# Reading a nanobody interface with ribosomal protein eL30

The target is archaeal eL30, a protein of the large ribosomal subunit. Its site combines helical surface with neighboring loops and a little strand, and the binder is a nanobody (VHH). All structures and binding effects described here come from a structure prediction model, not from laboratory measurements.

Target sequence: MKVDVERALRRALSTGKVYLGAKRTLKALRSGDVKLVVTAVNCPEEFLEEIKRYDIPVLTYNGTNMDLGATCGKPFGVSMLAIVEPGESEILNAV

Starting nanobody: QVQLVETGGGLVQPGGSLRLSCTASGFPISYSGMHWVRQAPGKGLEWLSGIIGSRGIAFYADSVKGRFTISRDNAKNTLYLQMNSLQPDDTAVYFCAKANNYDDELTFEYWGQGTQVTVSS

Structure prediction before any mutation:
């Protein structure tokens, strides 16, 4: 069964530990805590290149930064986010 | 050229309702974050509501949640604000605004001229 990514993401936000934004994601990657990175379809290429060296699974969300931001409960864009703890979410099963 | 034109303001009694409209030209509102912001006399700007993303997900400030409803008609390129249970402290100039599509911050690149809403006996 395919994971409902939007529901899984909202559940990770409410029950787990998630960092929103490329700056916070890169900082979390440097500390070694990240289990999954989620990116919007229009995530800037420079950020995609920076995360490649960390060998962490990457899930491309089927929407723009504005769609991903809205799904995360924000009235602004989110191009990239880091799942540190999935909590009760199935989000790690999407990859 | 980008334009945002608000209409639907006016004088209403306490407890009344108004529907504001904002017609956009020069860009499709479906690709943008669209918002309502008001300025009461002698006060700063107060963000009220936004409708964001291709799915049109709505957000509200606590001060208006449950009383105001944001919506859009992409075919008419028009944003709406349905305002119910209006009270005198809702008296303000109401602006339609187009957000930048930036990450991590809510900022506005285009504004309408505003429409006056007055709630008074």
């Amino acid at each position: 069964m395919k994971v409902d990514v939007e529901r899984a993401l909202r559940r990770a936000l409410s029950t787990g530990k998630v960092y929103l934004g490329a700056k916070r994601t890169l900082k979390a990657l440097r500390s070694g805590d990240v289990k999954l990175v989620v990116t919007a379809v229009n995530c800037p290429e420079e950020f995609l290149e920076e995360i490649k060296r960390y060998d962490i699974p990457v899930l491309t969300y089927n929407g723009t930064n504005m769609d991903l931001g809205a799904t995360c409960g924000k009235p602004f864009g989110v191009s990239m986010l880091a799942i540190v703890e999935p909590g009760e979410s199935e989000i790690l099963n999407a990859v | 050229q980008v334009q945002l034109v608000e209409t639907g303001g006016g004088l209403v009694q306490p407890g009344g309702s108004l529907r504001l409209s904002c017609t956009a030209s020069g860009f499709p509102i479906s690709y943008s974050g669209m918002h309502w912001v008001r300025q009461a006399p002698g006060k700063g700007l107060e963000w009220l509501s936004g409708i964001i993303g291709s799915r049109g997900i709505a957000f509200y400030a606590d001060s208006v949640k449950g009383r105001f409803t944001i919506s859009r008609d992409n075919a008419k390129n028009t944003l709406y604000l349905q305002m119910n249970s209006l009270q005198p402290d809702d008296t303000a100039v109401y602006f339609c605004a187009k957000a930048n599509n930036y990450d991590d911050e809510l900022t506005f690149e285009y504004w309408g001229q505003g429409t006056q809403v007055t709630v008074s006996s």

The site includes the target's helical Asn65, Met66, Asp67 and Ala70, its loop from Gly73 to Ser79, and a patch around its Gly21. Numbering runs sequentially along each chain, without an antibody scheme, and residues belong to the binder unless assigned to the target. Each trial is made on and compared with the reference, meaning the best design so far.

## Trial 1: D103H/D104L

D103H/D104L, in CDR3, gives a large predicted loss. In the reference, Asp103 hydrogen bonds to target Asn65 and Ser79, while Asp104 makes a backbone-to-backbone bond with target Gly77. The variant cannot be placed reliably, so its contacts are unknown. Two bulkier side chains may fit poorly against this loop, but their effects cannot be separated.

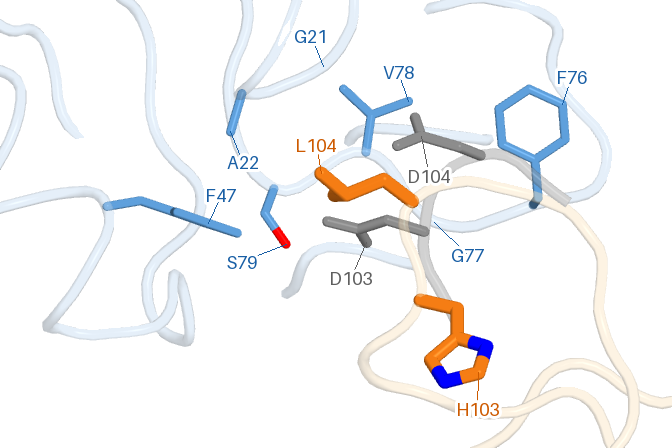
D103H/D104L near target Gly21, Ala22 and Phe76 to Ser79, with old side chains gray, new ones orange and target residues blue. In every panel, a dashed line is a polar contact in that particular model; the text follows the consensus of the predictions, so the two can differ.

## Trial 2: Y102F/D104N

With Y102F/D104N, predicted binding is essentially unchanged, and the reference stays. Both CDR3 positions keep their backbone hydrogen bonds to target Gly77. These bonds need neither the tyrosine hydroxyl nor the aspartate charge, which probably explains why side chains of similar shape are tolerated at this stage.

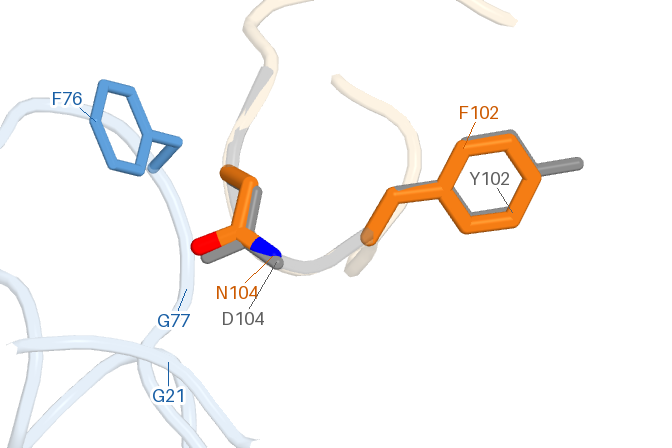
Y102F/D104N beside target Gly21, Phe76 and Gly77.

## Trial 3: I57L/F59Y/Y102F

The calculation strongly disfavors I57L/F59Y/Y102F. In CDR2, Leu57 rests on target Ala70 as isoleucine does, and in CDR3, Phe102 keeps its backbone bond. The visible difference is at CDR2 position 59. Phenylalanine lies across target Ala70, Gly73, Lys74 and Pro75, whereas tyrosine hydrogen bonds to the target Ala70 backbone and gives up the last two. The new bond may not repay the lost packing, although F59Y is not tested alone.

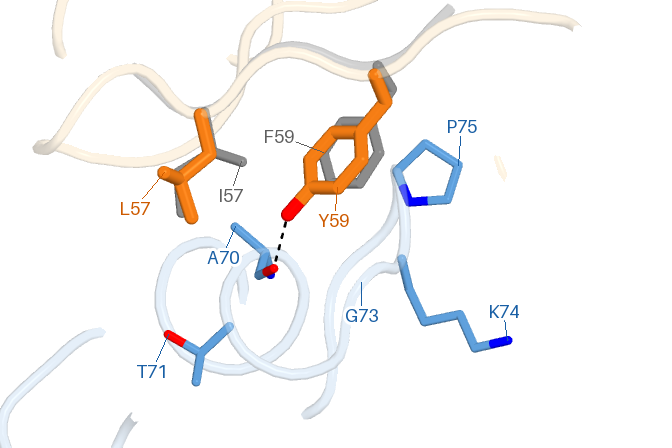
I57L/F59Y with target Ala70, Gly73, Lys74 and Pro75.

## Trial 4: I52T/S54G/I57E

Predicted binding is weaker with I52T/S54G/I57E, all in CDR2. Ile52 packs against target Met66, Ala70 and Pro75, but the smaller, polar threonine only grazes the alanine. Gly54 loses the hydrogen bonds that serine makes to target Asp67. Glu57 exchanges packing on target Ala70 for a salt bridge to target Arg10, apparently too little compensation.

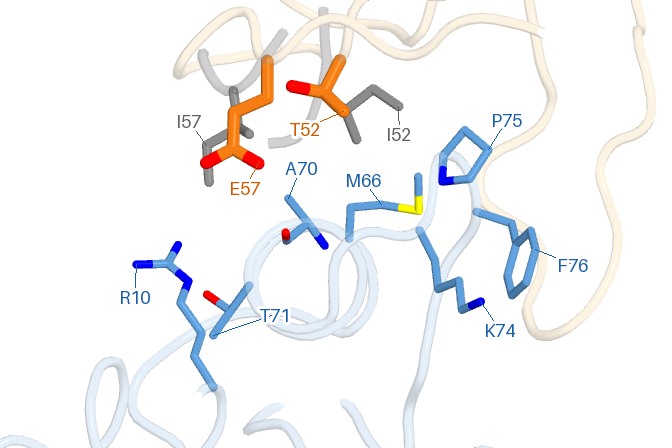
I52T/I57E among target Arg10, Met66, Ala70 and Pro75.

## Trial 5: I57T/A99G/E105F

I57T/A99G/E105F brings a predicted gain and becomes the reference. Thr57, branched like isoleucine, still sits on target Ala70. In CDR3, position 99 has no persistent target contact before or after, and position 105 only brushes target Phe76 either way. Leu106 actually loses its packing on target Pro75. The contacts do not explain this gain.

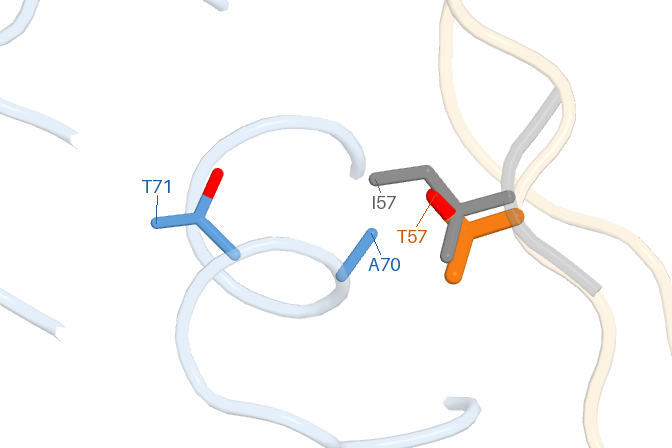
I57T next to target Ala70 and Thr71.

## Trial 6: R55G/D104G

R55G/D104G is predicted to diminish binding sharply. Removing Arg55 from CDR2 relieves a close approach to the like-charged target Arg10, but sacrifices a salt bridge with target Glu6. Gly104 loses the backbone bond to target Gly77 and makes only glancing contacts. Two new glycines may also loosen their loops, and fresh packing of Phe105 on target Arg24 does not rescue the variant.

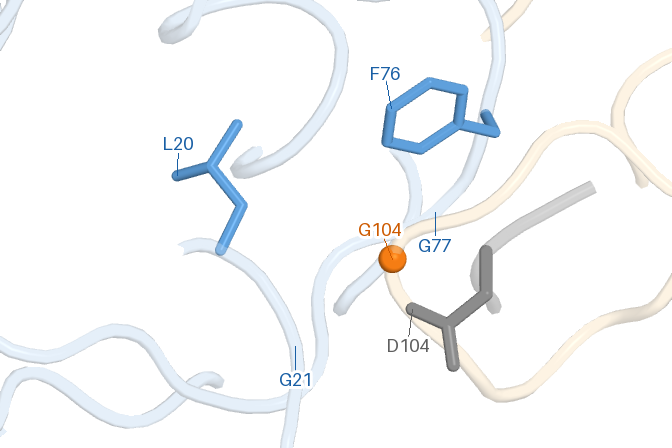
D104G near target Leu20, Gly21, Phe76 and Gly77.

## Trial 7: G53Y/D103H

A large predicted loss follows G53Y/D103H. In the reference, Gly53 of CDR2 lightly touches target Met66 and Asp67, and Asp103 hydrogen bonds to target Asn65 and Ser79. As with the earlier His103 variant, no dependable pose emerges. Crowding at position 53 and loss of the aspartate's bonds are both plausible causes.

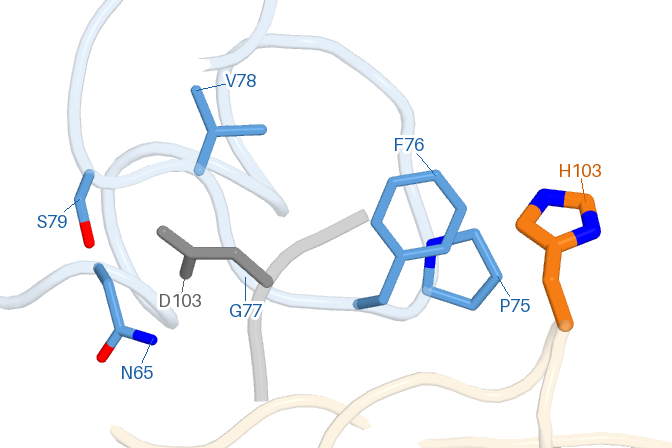
D103H, overlaid on the reference pose, with target Asn65 and Pro75 to Ser79.

## Trial 8: D103S/D104N

D103S/D104N is disfavored by the calculation. Ser103 merely skims target Phe76 and Gly77, without aspartate's bonds to target Asn65 and Ser79. Asn104 loses the backbone bond to target Gly77, while Leu106 regains target Pro75. Since D104N is tolerated in trial 2, the short reach of serine is the likelier cause, though the background differs.

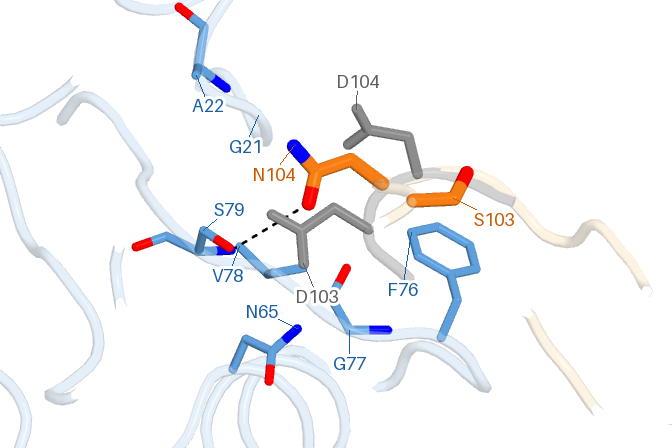
D103S/D104N facing target Gly21, Asn65, Gly77 and Ser79.

## Trial 9: S54Y/T57W

For S54Y/T57W, predicted binding is weaker. Tyr54 keeps the backbone hydrogen bond to target Asp67 but loses the side-chain one, presumably because its hydroxyl sits much farther out than serine's. Trp57 packs on target Ala70 just as threonine does, so the large ring finds no new partner.

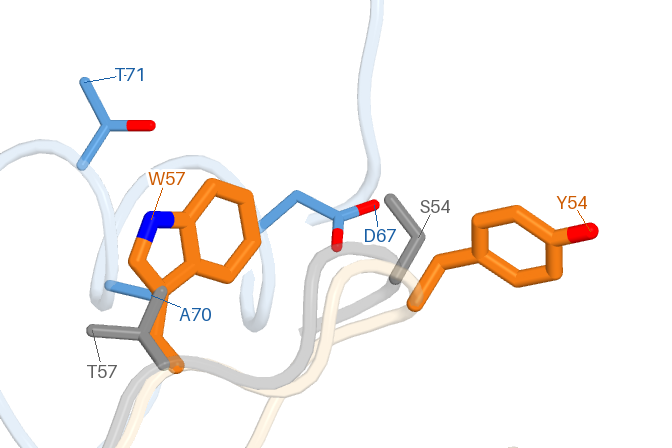
S54Y/T57W along target Asp67, Ala70 and Thr71.

## Trial 10: G33S/N101D

G33S/N101D is predicted to boost binding, and both substitutions are carried forward. Locally, little changes: Ser33 in CDR1 adds a faint touch on target Pro75 to that on target Met66, and Asp101 in CDR3 keeps the backbone bond to target Asn65 and the packing on target Met66.

Farther along CDR3, Asp103 releases target Ser79, while Asp104 now packs on target Gly21 and hydrogen bonds to the target Ala22 backbone. The gain may reflect this reseating of the loop, but it cannot be assigned to either substitution.

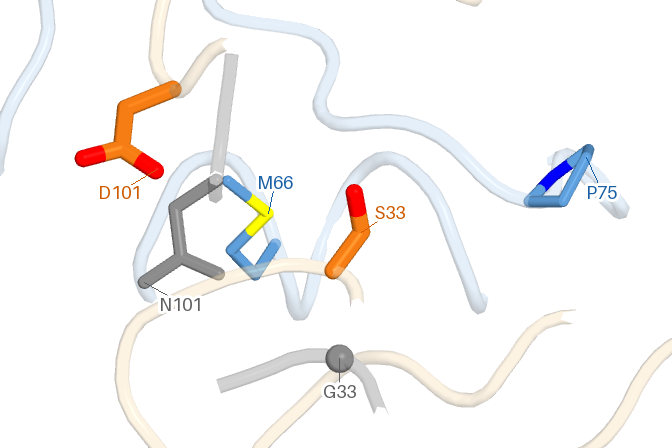
G33S/N101D beside target Met66 and Pro75.

## Trial 11: Y31S/F105E

The calculation favors Y31S/F105E, making it the new reference. Position 31 in CDR1 remains in marginal contact with target Met66, and position 105, back to its original glutamate, still only grazes target Phe76 and Gly77. Polar side chains may suit these peripheral positions better than aromatic rings, but the contacts offer no clear explanation.

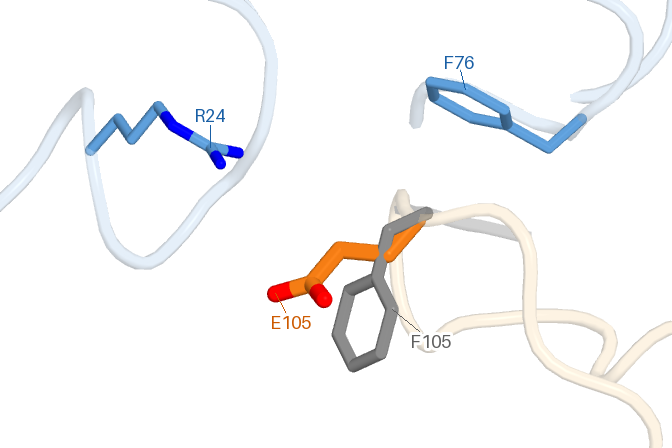
F105E near target Arg24 and Phe76.

## Trial 12: G53W/D101Q

Predicted binding is far weaker with G53W/D101Q. Gln101 preserves the contacts with target Asn65 and Met66, while Trp53 finds no steady partner. His35 comes off target Pro75, and Ile52 comes off target Ala70 and Phe76, although Phe59, Tyr102 and Asp103 gain contacts. This pattern suggests that the binder shifts, perhaps to accommodate the tryptophan.

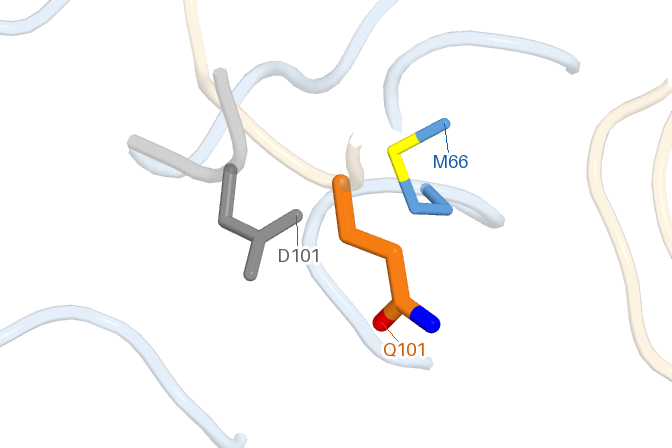
D101Q against target Met66.

## Trial 13: G53S/S54T

G53S/S54T produces a large predicted loss. Ser53 only brushes the target helix, and Thr54, despite retaining a hydroxyl, loses both the backbone and side-chain bonds to target Asp67. His35, Thr57 and Tyr102 lose their packing on target Pro75, Ala70 and Pro44, respectively, while the gains of trial 12 recur. This part of CDR2 may have little spare room, or may need a backbone conformation that glycine adopts most easily.

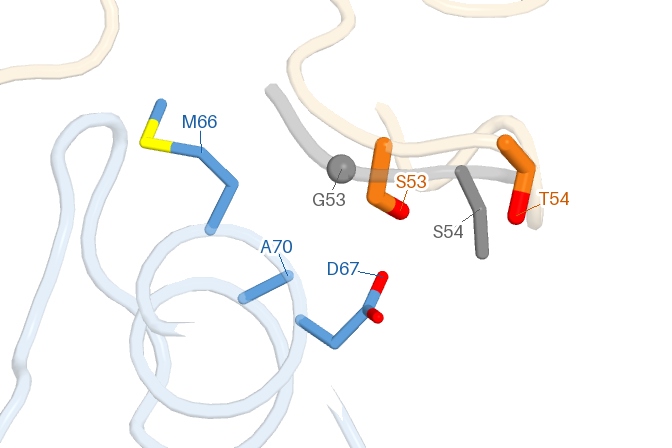
G53S/S54T with target Met66, Asp67 and Ala70.

## Trial 14: G53D/F59Y

G53D/F59Y is heavily disfavored by the calculation. Asp53 packs on target Ala70 but puts a negative charge beside target Asp67, to which Ser54 loses its backbone bond. Tyr59 again bonds to the target Ala70 backbone and leaves target Pro75, as do His35 and Trp47. Charge repulsion and the uncovered proline probably outweigh new hydrogen bonds from Arg55 and Tyr102.

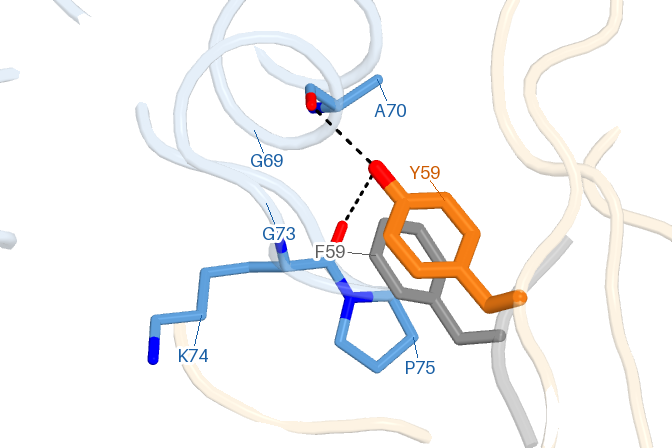
F59Y beside target Ala70, Gly73, Lys74 and Pro75.

## Trial 15: T57Y/D104T

T57Y/D104T is predicted to diminish binding greatly. Tyr57 keeps the contact with target Ala70. In this reference, Asp104 nestles against target Gly21, Val78 and Ser79, hydrogen bonding to the backbones of target Ala22 and Ser79 and to that serine's side chain. Thr104 loses these bonds and lies against target Leu20 and Phe76, while Asp101 and Tyr102 lose packing. A carboxylate can accept several hydrogen bonds at once, a role threonine seems unable to fill here.

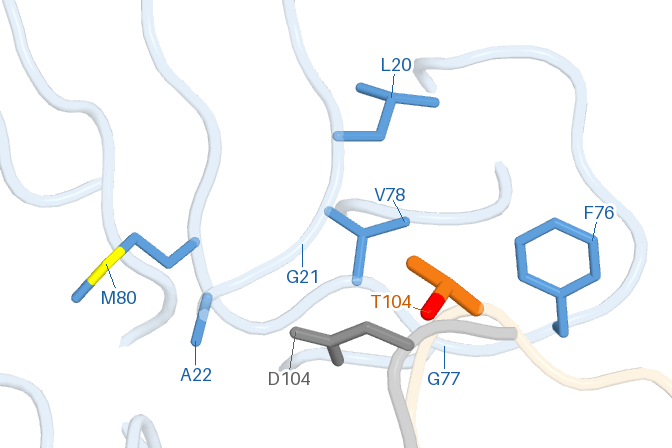
D104T among target Leu20, Gly21, Ala22, Phe76 and Val78.

## Trial 16: G53I/E105M

With G53I/E105M comes a large predicted loss. Met105 is as peripheral as glutamate, and Ile53 makes no lasting contact. Around them, Ser54 loses its backbone bond to target Asp67, Ile52 leaves target Phe76, and His35 leaves target Pro75. A side chain at position 53 again appears to unsettle its neighbors, though a contribution from Met105 cannot be excluded.

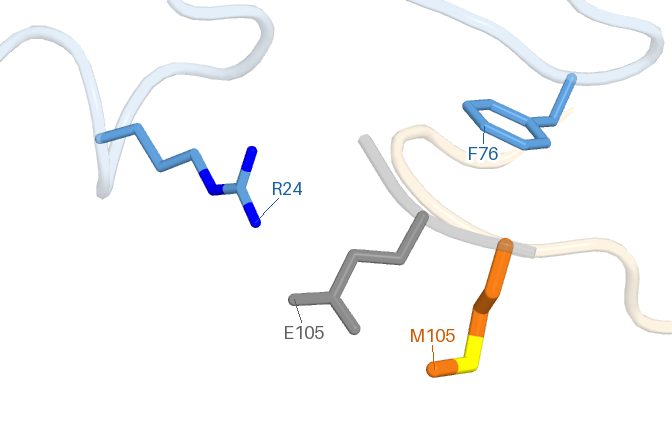
E105M near target Arg24 and Phe76.

## Trial 17: S54I/L106W

S54I/L106W weakens predicted binding. Ile54 keeps the backbone bond to target Asp67 but offers its carboxylate a hydrocarbon surface in place of a hydroxyl. In CDR3, Trp106 covers target Pro75 as well as the target Phe76 that leucine contacts, while Tyr102 loses its packing on target Asn65. The added aromatic surface seemingly fails to offset these losses.

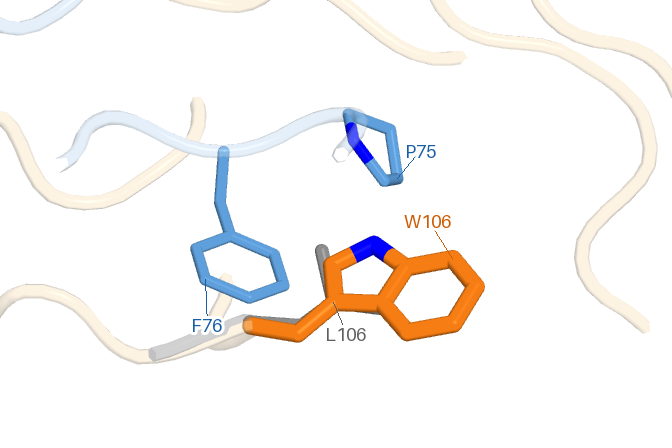
L106W against target Pro75 and Phe76.

## The final design

The best design overall is the one from trial 11. It carries Y31S/G33S/I57T/A99G/N101D, and its predicted binding is far stronger than that of the starting nanobody, with a confidently modelled interface.

Final sequence: QVQLVETGGGLVQPGGSLRLSCTASGFPISSSSMHWVRQAPGKGLEWLSGIIGSRGTAFYADSVKGRFTISRDNAKNTLYLQMNSLQPDDTAVYFCAKGNDYDDELTFEYWGQGTQVTVSS

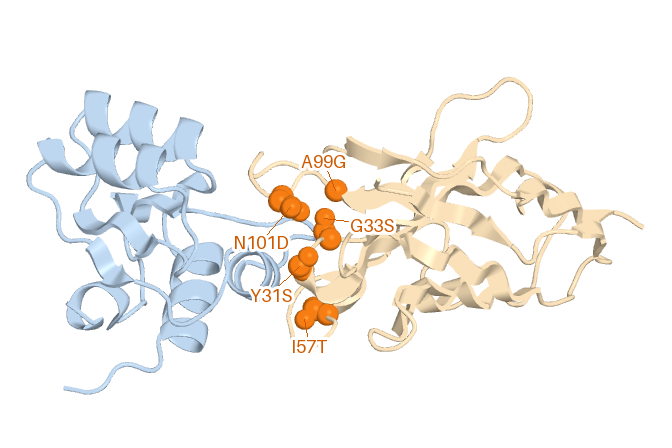
The whole final complex, with the target pale blue, the binder pale orange and side chains that differ from the start as orange spheres.

## What this target wants from a binder

The predictions favor close, largely nonpolar packing around target Pro75 and Phe76. His35, framework Trp47, Ile52 and Phe59 surround the proline, and Ile52 and Leu106 meet the phenylalanine. On the target helix, they favor Gly53 followed by Ser54, whose small side chain and backbone both bond to target Asp67. A compact threonine at position 57 is enough to cover target Ala70.

In CDR3, the favored arrangement has Asp101 on target Asn65 and Met66, the Tyr102 ring on target Pro44 and Asn65, and the Asp104 carboxylate bridging target Ala22 and Ser79. Asp103 also appears worth keeping: its early contacts fade, but every variant replacing it shows a predicted loss.

The calculation disfavors variants with any tested side chain at position 53, a replacement for Ser54, tyrosine at 59, or leucine, glycine or threonine at 104. Since substitutions always come in groups, these are recurring patterns rather than isolated effects. The predicted gains come from combinations that alter peripheral positions and make conservative changes at contacts, leaving the central side chains in place.